Substitutions in a nanobody designed against a peptidylprolyl isomerase

The target is a peptidylprolyl isomerase from Aphanomyces astaci.

Target sequence: MELSKTIGEQSIVGVKVDLATQCKAQGNEAFKSKEFRRAEGYYKKGLQFLEAPQTCQYSQEELMTVGPVLATLHVNIAACCLQGSTVDSAKCILHCTQAIKHDPLNVKAWYRRSQAFMKQKEFALAKDDVTHALGLDQQPSTSIVTLRRHLVALQAASAKVKAAEIASFQHIFRS

Starting nanobody, numbered sequentially along the chain: DVQLVESGGGLVQPGGSLRLSCAASESTIRPYSMAWYRQGPGEQRELVAVIGIVGFTKYADSVKGRFTISRDNAKNMVYLLMSNLRPEDTAVYYCNRLRYGPWGQGTQVTVSS

The predicted pose of the binder on its target:
């Protein structure tokens, strides 16, 4: 191993990305163990390593390096929000929106935001997001079968609510 | 608990228009069917319009074709657009969750020449 490649050639941004990637790996291990609050803690620590200094922002070139990692960490936090006994759909939406901002090609970000919107009964917004994810079709970790199954479930849930509303409203007014 | 504040009422001539607003706070309106009610002088409060979670609307016969209910879940708002107003539309208008008990102060609409 050449010392120059390990020490002298790695940028400060590169070091931050390496540290954040280690946090991601620790978070993923906790996630596999179903320790979702601990997983979230590791992912948030990864985000903290990637925070820009208060007095300056990343350059556009630096954002090309940092953005995909930020998006992945946000998507993983969003996954934690969808797990456990109580789903935090609002927090999931916020993190997915940040992930989309940093990497609009991240299929999981659109998919998970769709799931969170469905929990809020925002069926039109949920449909927009899963439809967007289906159009991307570039990430092997989220299959088209999974996305299509979600769309079918979303449409069924929407139809059930609509039918209940029609029935509930049918005789609520004086003729 | 959702807290609701009605506004947008006023004095208007017959044939005129008003847009009522209902600002919700403390909690989101997203999971609820929302409604406008009204209470005229010496009358009981009556249901005027409803809007469901997925946007299905229905109206009392007396206001069909003249009133339009809408909702903006992102802004936590419900609206009632009233057009071609008549003196019999004079009432205090209330916004609420459908079939929910507590009432706000309402907003007065007076249709008079």
């Amino acid at each position: 191993m050449e010392l120059s490649k390990t020490i002298g050639e790695q940028s400060i941004v590169g070091v931050k990305v390496d540290l954040a990637t280690q946090c991601k790996a620790q978070g993923n291990e906790a996630f596999k163990s179903k320790e979702f609050r601990r997983a979230e803690g590791y992912y948030k620590k990864g985000l903290q390593f990637l925070e820009a200094p208060q007095t300056c922002q990343y350059s556009q070139e630096e954002l090309m390096t940092v953005g995909p990692v930020l998006a992945t960490l946000h998507v993983n936090i969003a996954a934690c929000c969808l797990q456990g006994s109580t789903v935090d759909s609002a927090k999931c939406i916020l993190h997915c929106t940040q992930a989309i901002k940093h990497d609009p090609l991240n299929v999981k970000a659109w998919y998970r935001r769709s799931q969170a919107f469905m929990k809020q009964k925002e069926f039109a917004l949920a449909k927009d997001d899963v439809t967007h994810a289906l159009g991307l079709d570039q990430q092997p970790s989220t299959s088209i079968v999974t996305l299509r199954r979600h769309l079918v479930a979303l449409q069924a849930a929407s139809a059930k609510v609509k039918a209940a509303e029609i029935a509930s409203f049918q005789h609520i007014f004086r003729s | 608990d959702v807290q609701l504040v009605e506004s947008g009422g006023g004095l208007v001539q017959p044939g005129g228009s008003l847009r009522l607003s209902c600002a919700a706070s403390e909690s989101t309106i997203r999971p609820y069917s929302m409604a406008w009610y009204r209470q005229g002088p010496g009358e009981q409060r009556e249901l005027v319009a409803v809007i469901g979670i997925v946007g299905f609307t229905k109206y009392a016969d007396s206001v069909k074709g003249r009133f339009t209910i809408s909702r903006d879940n992102a802004k936590n708002m419900v609206y009632l657009l009233m057009s071609n107003l008549r003196p019999e539309d004079t009432a205090v208008y209330y916004c609420n969750r459908l079939r929910y008990g507590p009432w706000g102060q309402g907003t007065q609409v007076t249709v008079s020449s």

All structures and binding outcomes here are computed predictions, with no experimental measurements behind them.

Step 1 makes V54D in the binder's CDR2, where valine packs against target F123, V161 and K162 and its backbone hydrogen-bonds to E165. In the prediction, V54D appears to impair binding. The variant has no reliable pose, but a carboxylate is probably ill suited to a largely nonpolar patch beside an acidic residue. The starting design remains the parent sequence, the best so far and the basis for each comparison.

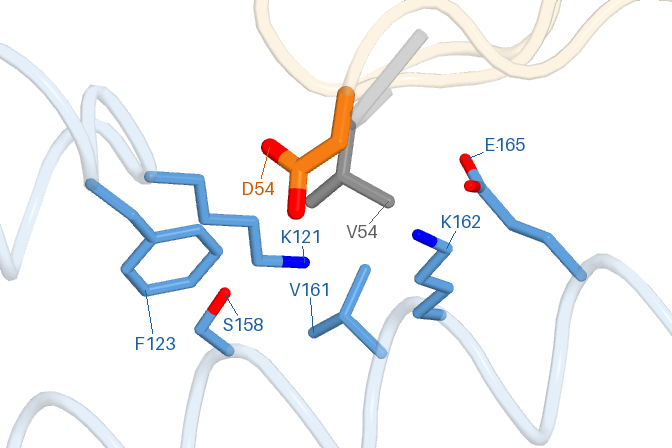
V54D near target F123, V161, K162 and E165, with the old side chain in gray, the new one in orange and target residues in blue. Here and below, any dashes link polar atoms that lie close in one sampled model; the discussion ignores those that don't recur across predictions.

Step 2 makes R30L in CDR1, replacing an arginine that lies against target Q120 and E122 and forms a salt bridge with the latter. R30L likely disfavors complex formation, by the model's estimate. No dependable structure emerges. Leucine cannot pair with E122, which may explain the loss, and R30 is retained.

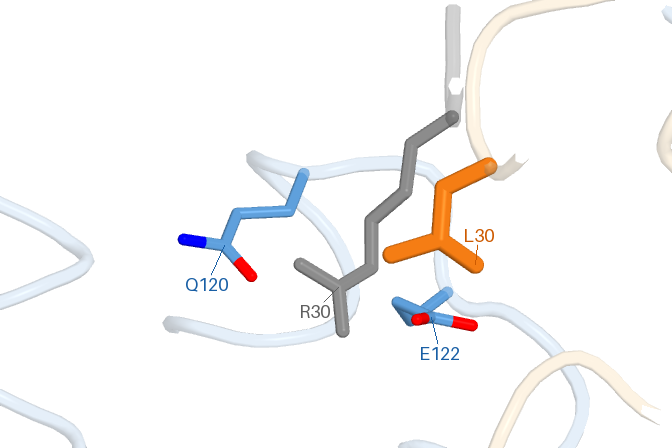
R30L beside target Q120 and E122.

Step 3 makes G52R in CDR2, at a glycine that only grazes target E165 and F169. With G52R introduced, the predicted affinity falls. The binder cannot be placed with confidence. Although arginine could in principle pair with E165, there may be too little room for it so close to the target helix, and glycine stays.

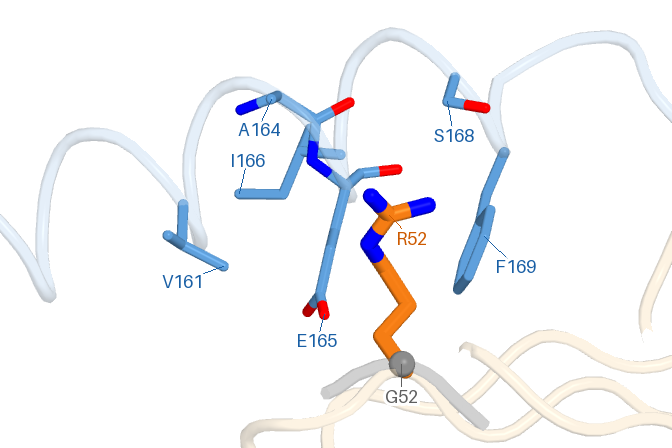
G52R overlaid on the parent pose, with target E165, S168, F169 and neighboring residues.

Step 4 makes G55Y at another CDR2 glycine, this one in marginal contact with target E165. G55Y appears to improve modelled binding. Tyrosine packs against target E122 and hydrogen-bonds to it, while binder V54 gains packing on E165. The long aromatic side chain probably helps by reaching a target loop that glycine cannot. This variant becomes the parent sequence.

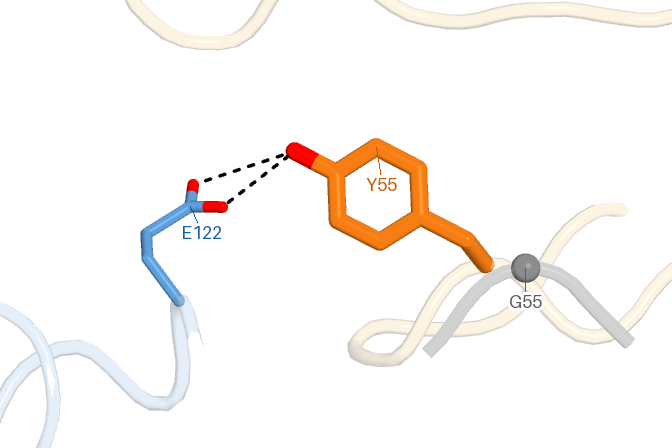
G55Y beside target E122.

Step 5 makes K58H in CDR2. The lysine hydrogen-bonds to the backbone of target F169 and Q170 and lies along F169 and F173. K58H is predicted to disfavor complex formation strongly, and it yields no trustworthy pose. Lysine offers a flexible hydrocarbon stem for the rings and a charged tip for the backbone carbonyls near the helix end. The shorter, mostly neutral histidine presumably cannot serve both, and it is discarded.

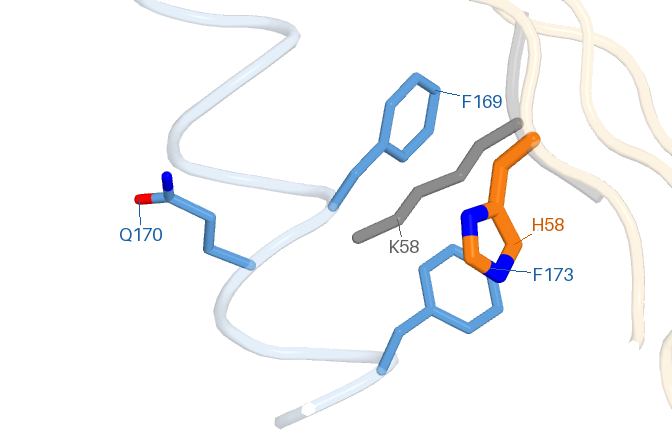
K58H with target F169, Q170 and F173.

Step 6 makes F56T in CDR2, where phenylalanine rests on target E165, I166 and F169 and its backbone hydrogen-bonds to E165. With F56T in place, the computed affinity rises. Threonine preserves those contacts and adds hydrogen bonds to target K162 and E165. A small side chain with both a hydroxyl and a methyl group seems a better match for this partly charged helix face. F56T enters the parent sequence.

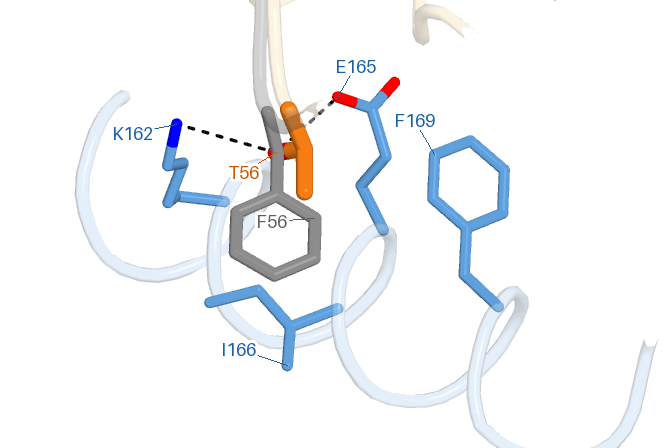
F56T with target K162, E165, I166 and F169.

Step 7 makes T56N, replacing the threonine that now bonds to target K162 and E165 and packs on E165, I166 and F169. T56N appears to have essentially no effect on predicted binding. Asparagine hydrogen-bonds to E165 and the K162 backbone, but it loses F169, as does binder L98, and binder V50 loses target F173. The tie suggests that polar bonding matters more at this position than touching F169. The parent sequence keeps T56.

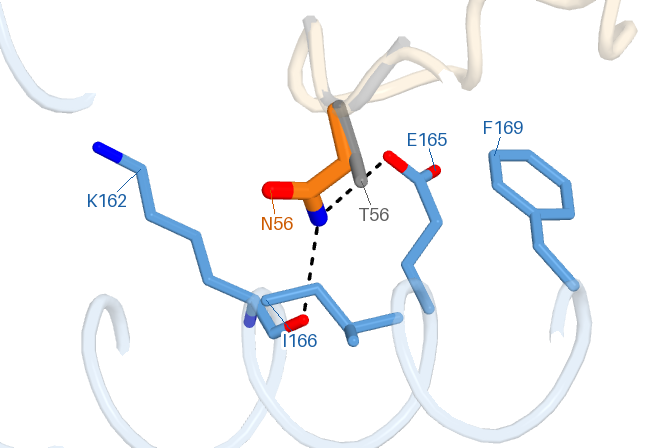
T56N with target K162, E165, I166 and F169.

Step 8 makes V54E, at the valine seated against target F123, V161, K162 and E165. V54E likely disfavors formation of the modelled complex. Glutamate keeps most of that packing and gains hydrogen bonds to target S158 and the K162 backbone. However, binder V50 no longer contacts I172 or F173, and binder Y55 stops packing on E122. As with aspartate, the cost of accommodating a negative charge here may outweigh any gain, and valine is kept.

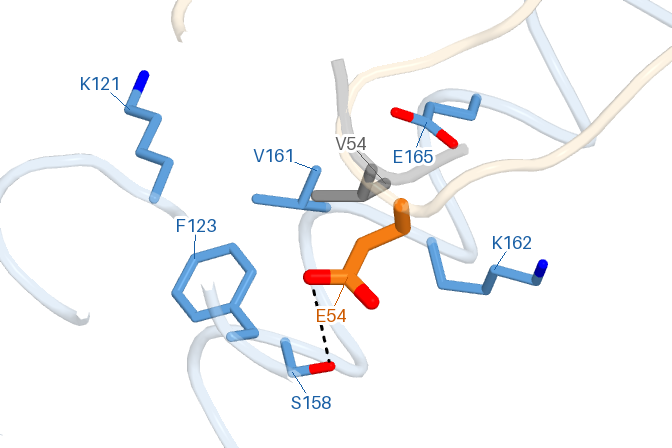
V54E with target F123, S158, V161, K162 and E165.

Step 9 makes G52Y, at the glycine that lightly touches target E165 and F169. With G52Y introduced, the predicted affinity falls sharply. No credible pose is obtained. Both an aromatic and a basic side chain fare poorly here, pointing to bulk as the likely problem. The parent sequence is unchanged.

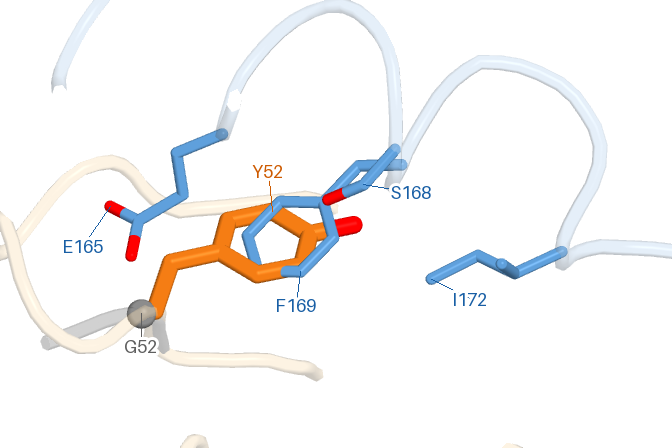
G52Y overlaid on the parent pose, with target E165, S168, F169 and I172.

Step 10 combines S33R in CDR1 with V50A in CDR2. The serine contacts target F169, and the valine contacts F169, I172 and F173. Together, the substitutions appear to improve computed binding. R33 and A50 both pack on F169. Binder V54 and Y55 gain backbone hydrogen bonds to target K162 and E165, respectively, and binder K58 picks up I172, while L98 loses its packing on F169. CDR2 may be settling more closely onto the helix, but neither substitution can be credited alone. Both join the parent sequence.

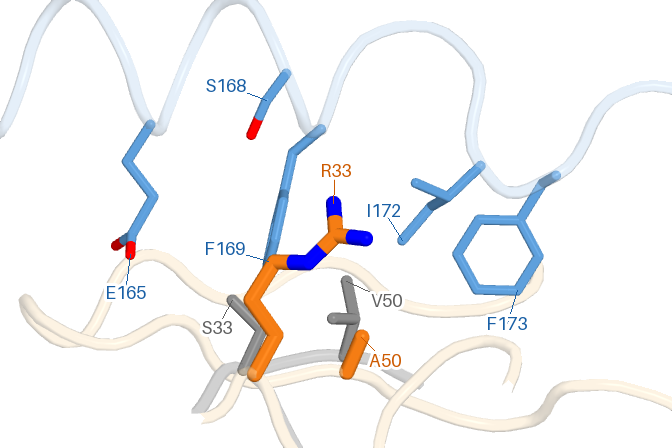
S33R and V50A with target E165, S168, F169, I172 and F173.

Step 11 combines two reversions, A50V and Y55G. The alanine touches target F169, while the tyrosine packs and hydrogen-bonds with E122 and has a backbone bond to E165. The pair is predicted to disfavor complex formation. V50 regains I172 and F173, but G55 scarcely reaches E165. Binder R30 loses its hydrogen bond to Q120, V54 its backbone bond to K162, and K58 its packing on I172. The restored valine contacts seem insufficient to offset these losses, although the two effects are not separated. Neither reversion is adopted.

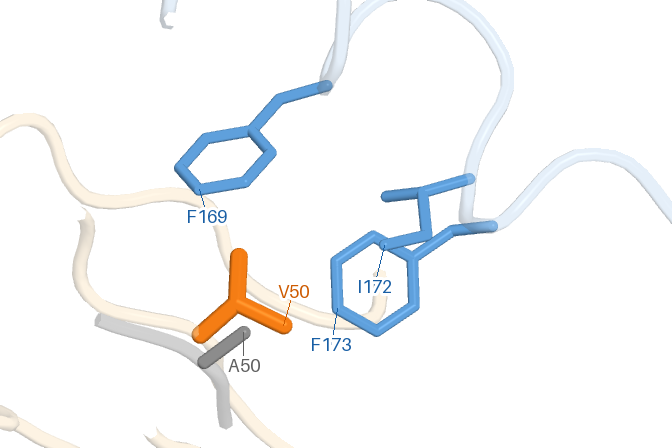
A50V with target F169, I172 and F173.

Step 12 makes G52S, a small addition at the glycine skirting target E165 and F169. With G52S introduced, the modelled affinity falls. Serine packs on both residues, and binder R33 gains a salt bridge to E165. However, binder I53 and V54 lose their backbone hydrogen bonds to E165, and V54 also loses its bond to K162. Even a small side chain seems to disturb the loop's fit against the helix, so G52 remains.

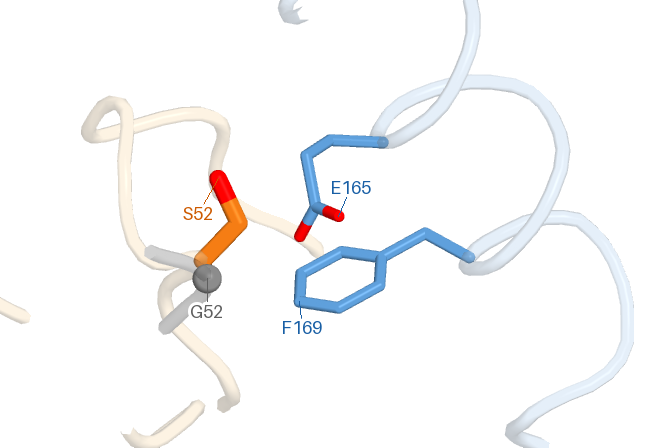
G52S beside target E165 and F169.

Step 13 makes Y55L, replacing the tyrosine that engages target E122 through its side chain and E165 through its backbone. Y55L appears to impair predicted binding. Leucine makes only glancing contact with target K162 and E165, and binder R99 in CDR3 loses a hydrogen bond to the I172 backbone. Hydrophobic bulk apparently cannot replace tyrosine's reach and hydroxyl group, and the variant is set aside.

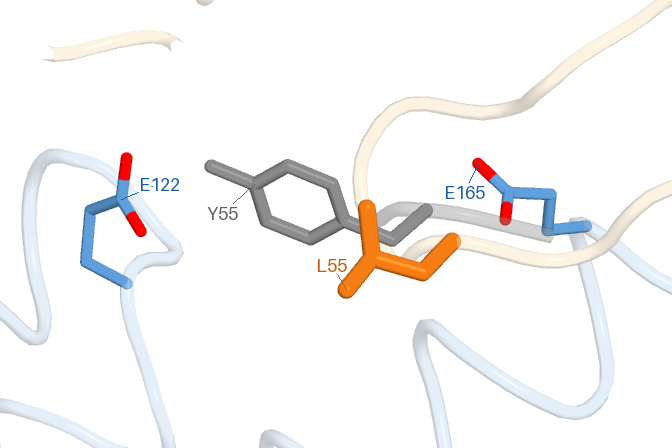
Y55L with target E122 and E165.

Step 14 combines R33L in CDR1 with I51M in CDR2. The arginine packs on target F169, which the isoleucine only brushes. In the model, this pair strongly disfavors complex formation. L33 contacts target E165 instead, and M51 remains peripheral. Binder L98 regains F169, but the backbone bonds from V54 to K162 and from Y55 to E165 disappear, along with V54's packing on E165. A looser CDR2 may account for the decline, though it cannot be assigned to either substitution. Both are dropped.

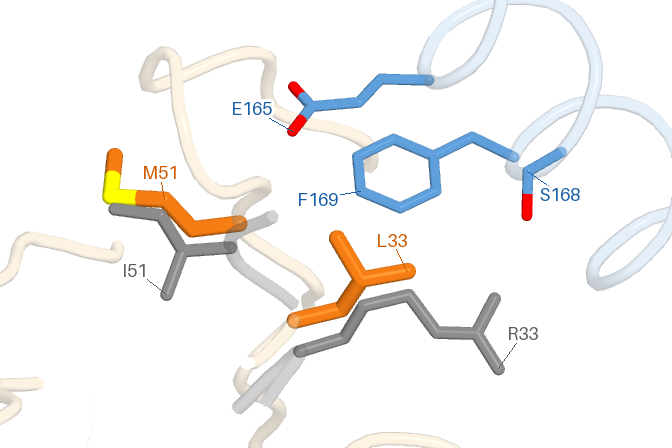
R33L and I51M with target E165, S168 and F169.

Step 15 makes Y55G alone, removing the side chain that packs and hydrogen-bonds with target E122. With Y55G introduced, the expected affinity falls. Glycine retains the backbone bond to E165 but has no contact with E122, and binder V54 loses its backbone bond to K162. The tyrosine is thus kept, and its removal could by itself explain the decline in step 11.

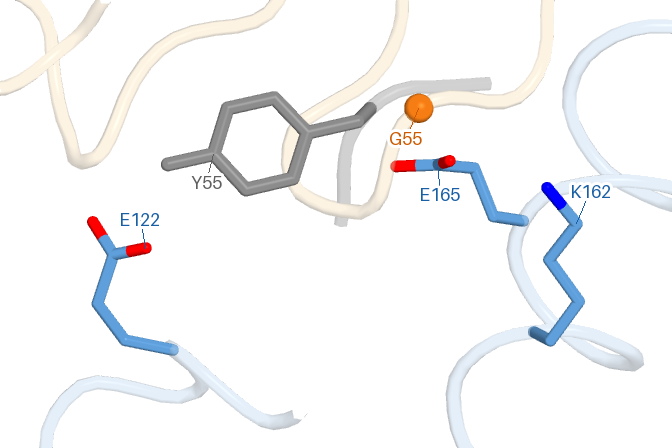
Y55G with target E122, K162 and E165.

Step 16 combines I51F in CDR2 with L98N in CDR3. Both original residues lie at the margin of target F169, and the leucine also skims I172. The pair appears to impair predicted binding severely, and no reliable complex is modelled. The sparse original contacts do not explain so large an effect. Either substitution might disturb the nanobody's own packing, and neither is carried forward.

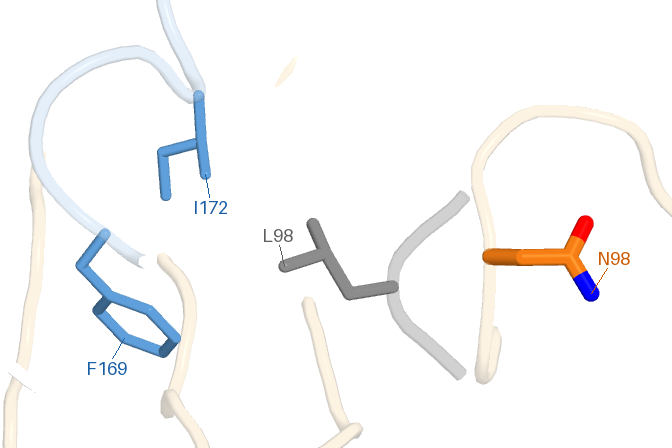
L98N overlaid on the parent pose, with target F169 and I172.

Step 17 makes Y55Q, again at the tyrosine in contact with target E122 and E165. Y55Q likely disfavors complex formation in the prediction. Glutamine sits at the fringe of K162 and E165 without engaging E122, and binder V54 loses its backbone bond to K162. Considered alongside leucine and glycine, this suggests that the position benefits from a rigid ring and a polar tip together. Y55 stays.

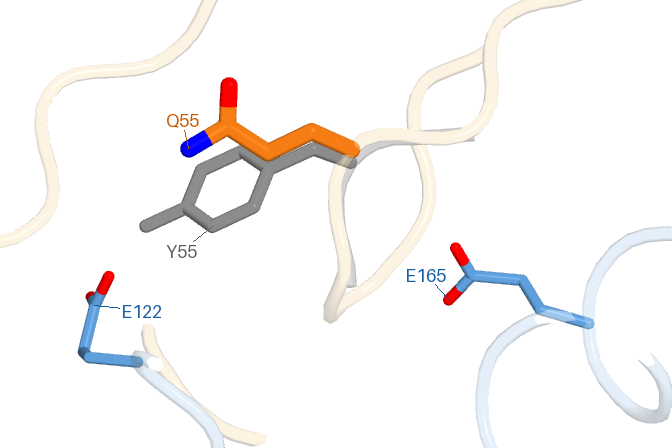
Y55Q with target E122 and E165.

Step 18 combines R30G and R33D in CDR1. R30 packs and hydrogen-bonds with target Q120 and forms the salt bridge to E122, while R33 lies on F169. With both introduced, the computed affinity falls steeply. G30 hardly contacts E122, and D33 keeps F169 but brings a negative charge close to target E165. Binder Y55 loses its hydrogen bond to E122, and K58 loses its bonds to the F169 and Q170 backbone. The missing salt bridge and the charge repulsion are both plausible causes, and the pair is not retained.

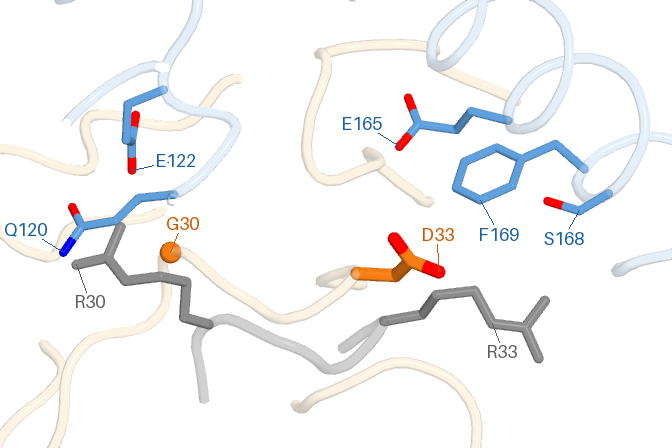
R30G and R33D with target Q120, E122, E165, S168 and F169.

The best design overall is the parent sequence from step 10, carrying S33R, V50A, G55Y and F56T. It is predicted to bind far better than the starting design, with moderate confidence in the modelled interface.

Final sequence: DVQLVESGGGLVQPGGSLRLSCAASESTIRPYRMAWYRQGPGEQRELVAAIGIVYTTKYADSVKGRFTISRDNAKNMVYLLMSNLRPEDTAVYYCNRLRYGPWGQGTQVTVSS

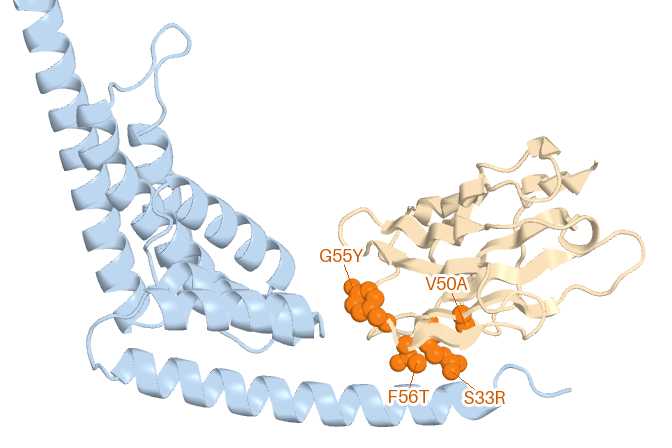
The final complex, with the target in pale blue, the binder in pale orange and side chains that differ from the start as orange spheres.

The predictions favor a binder that engages the target's acidic residues, E122 and E165, while covering the nonpolar patch of F169, I172 and F173. At E122, they favor an arginine at binder position 30 for the salt bridge and a tyrosine at 55 for packing and hydrogen bonding, with framework N73 supplying a further hydrogen bond. Along the target helix, the backbone of binder residues 53 to 56 bonds to E165. That arrangement is best served by glycine at 52, a nonpolar valine at 54 against F123 and V161, and a small polar residue, threonine or asparagine, at 56.

At the nonpolar patch, the predictions favor lysine at binder position 58, which packs on the target and bonds to its backbone. R33 and A50, beneficial as a pair, contact F169, and the unvaried L47, A60 and R99 complete the cover. The changes to avoid are an added side chain at 52, an acid at 54, histidine at 58, and loss of R30 or Y55. The pairs R33L with I51M, I51F with L98N, and R30G with R33D are also strongly disfavored. Added side-chain contacts are not favored in themselves, particularly when they come at the expense of the CDR2 backbone hydrogen bonds.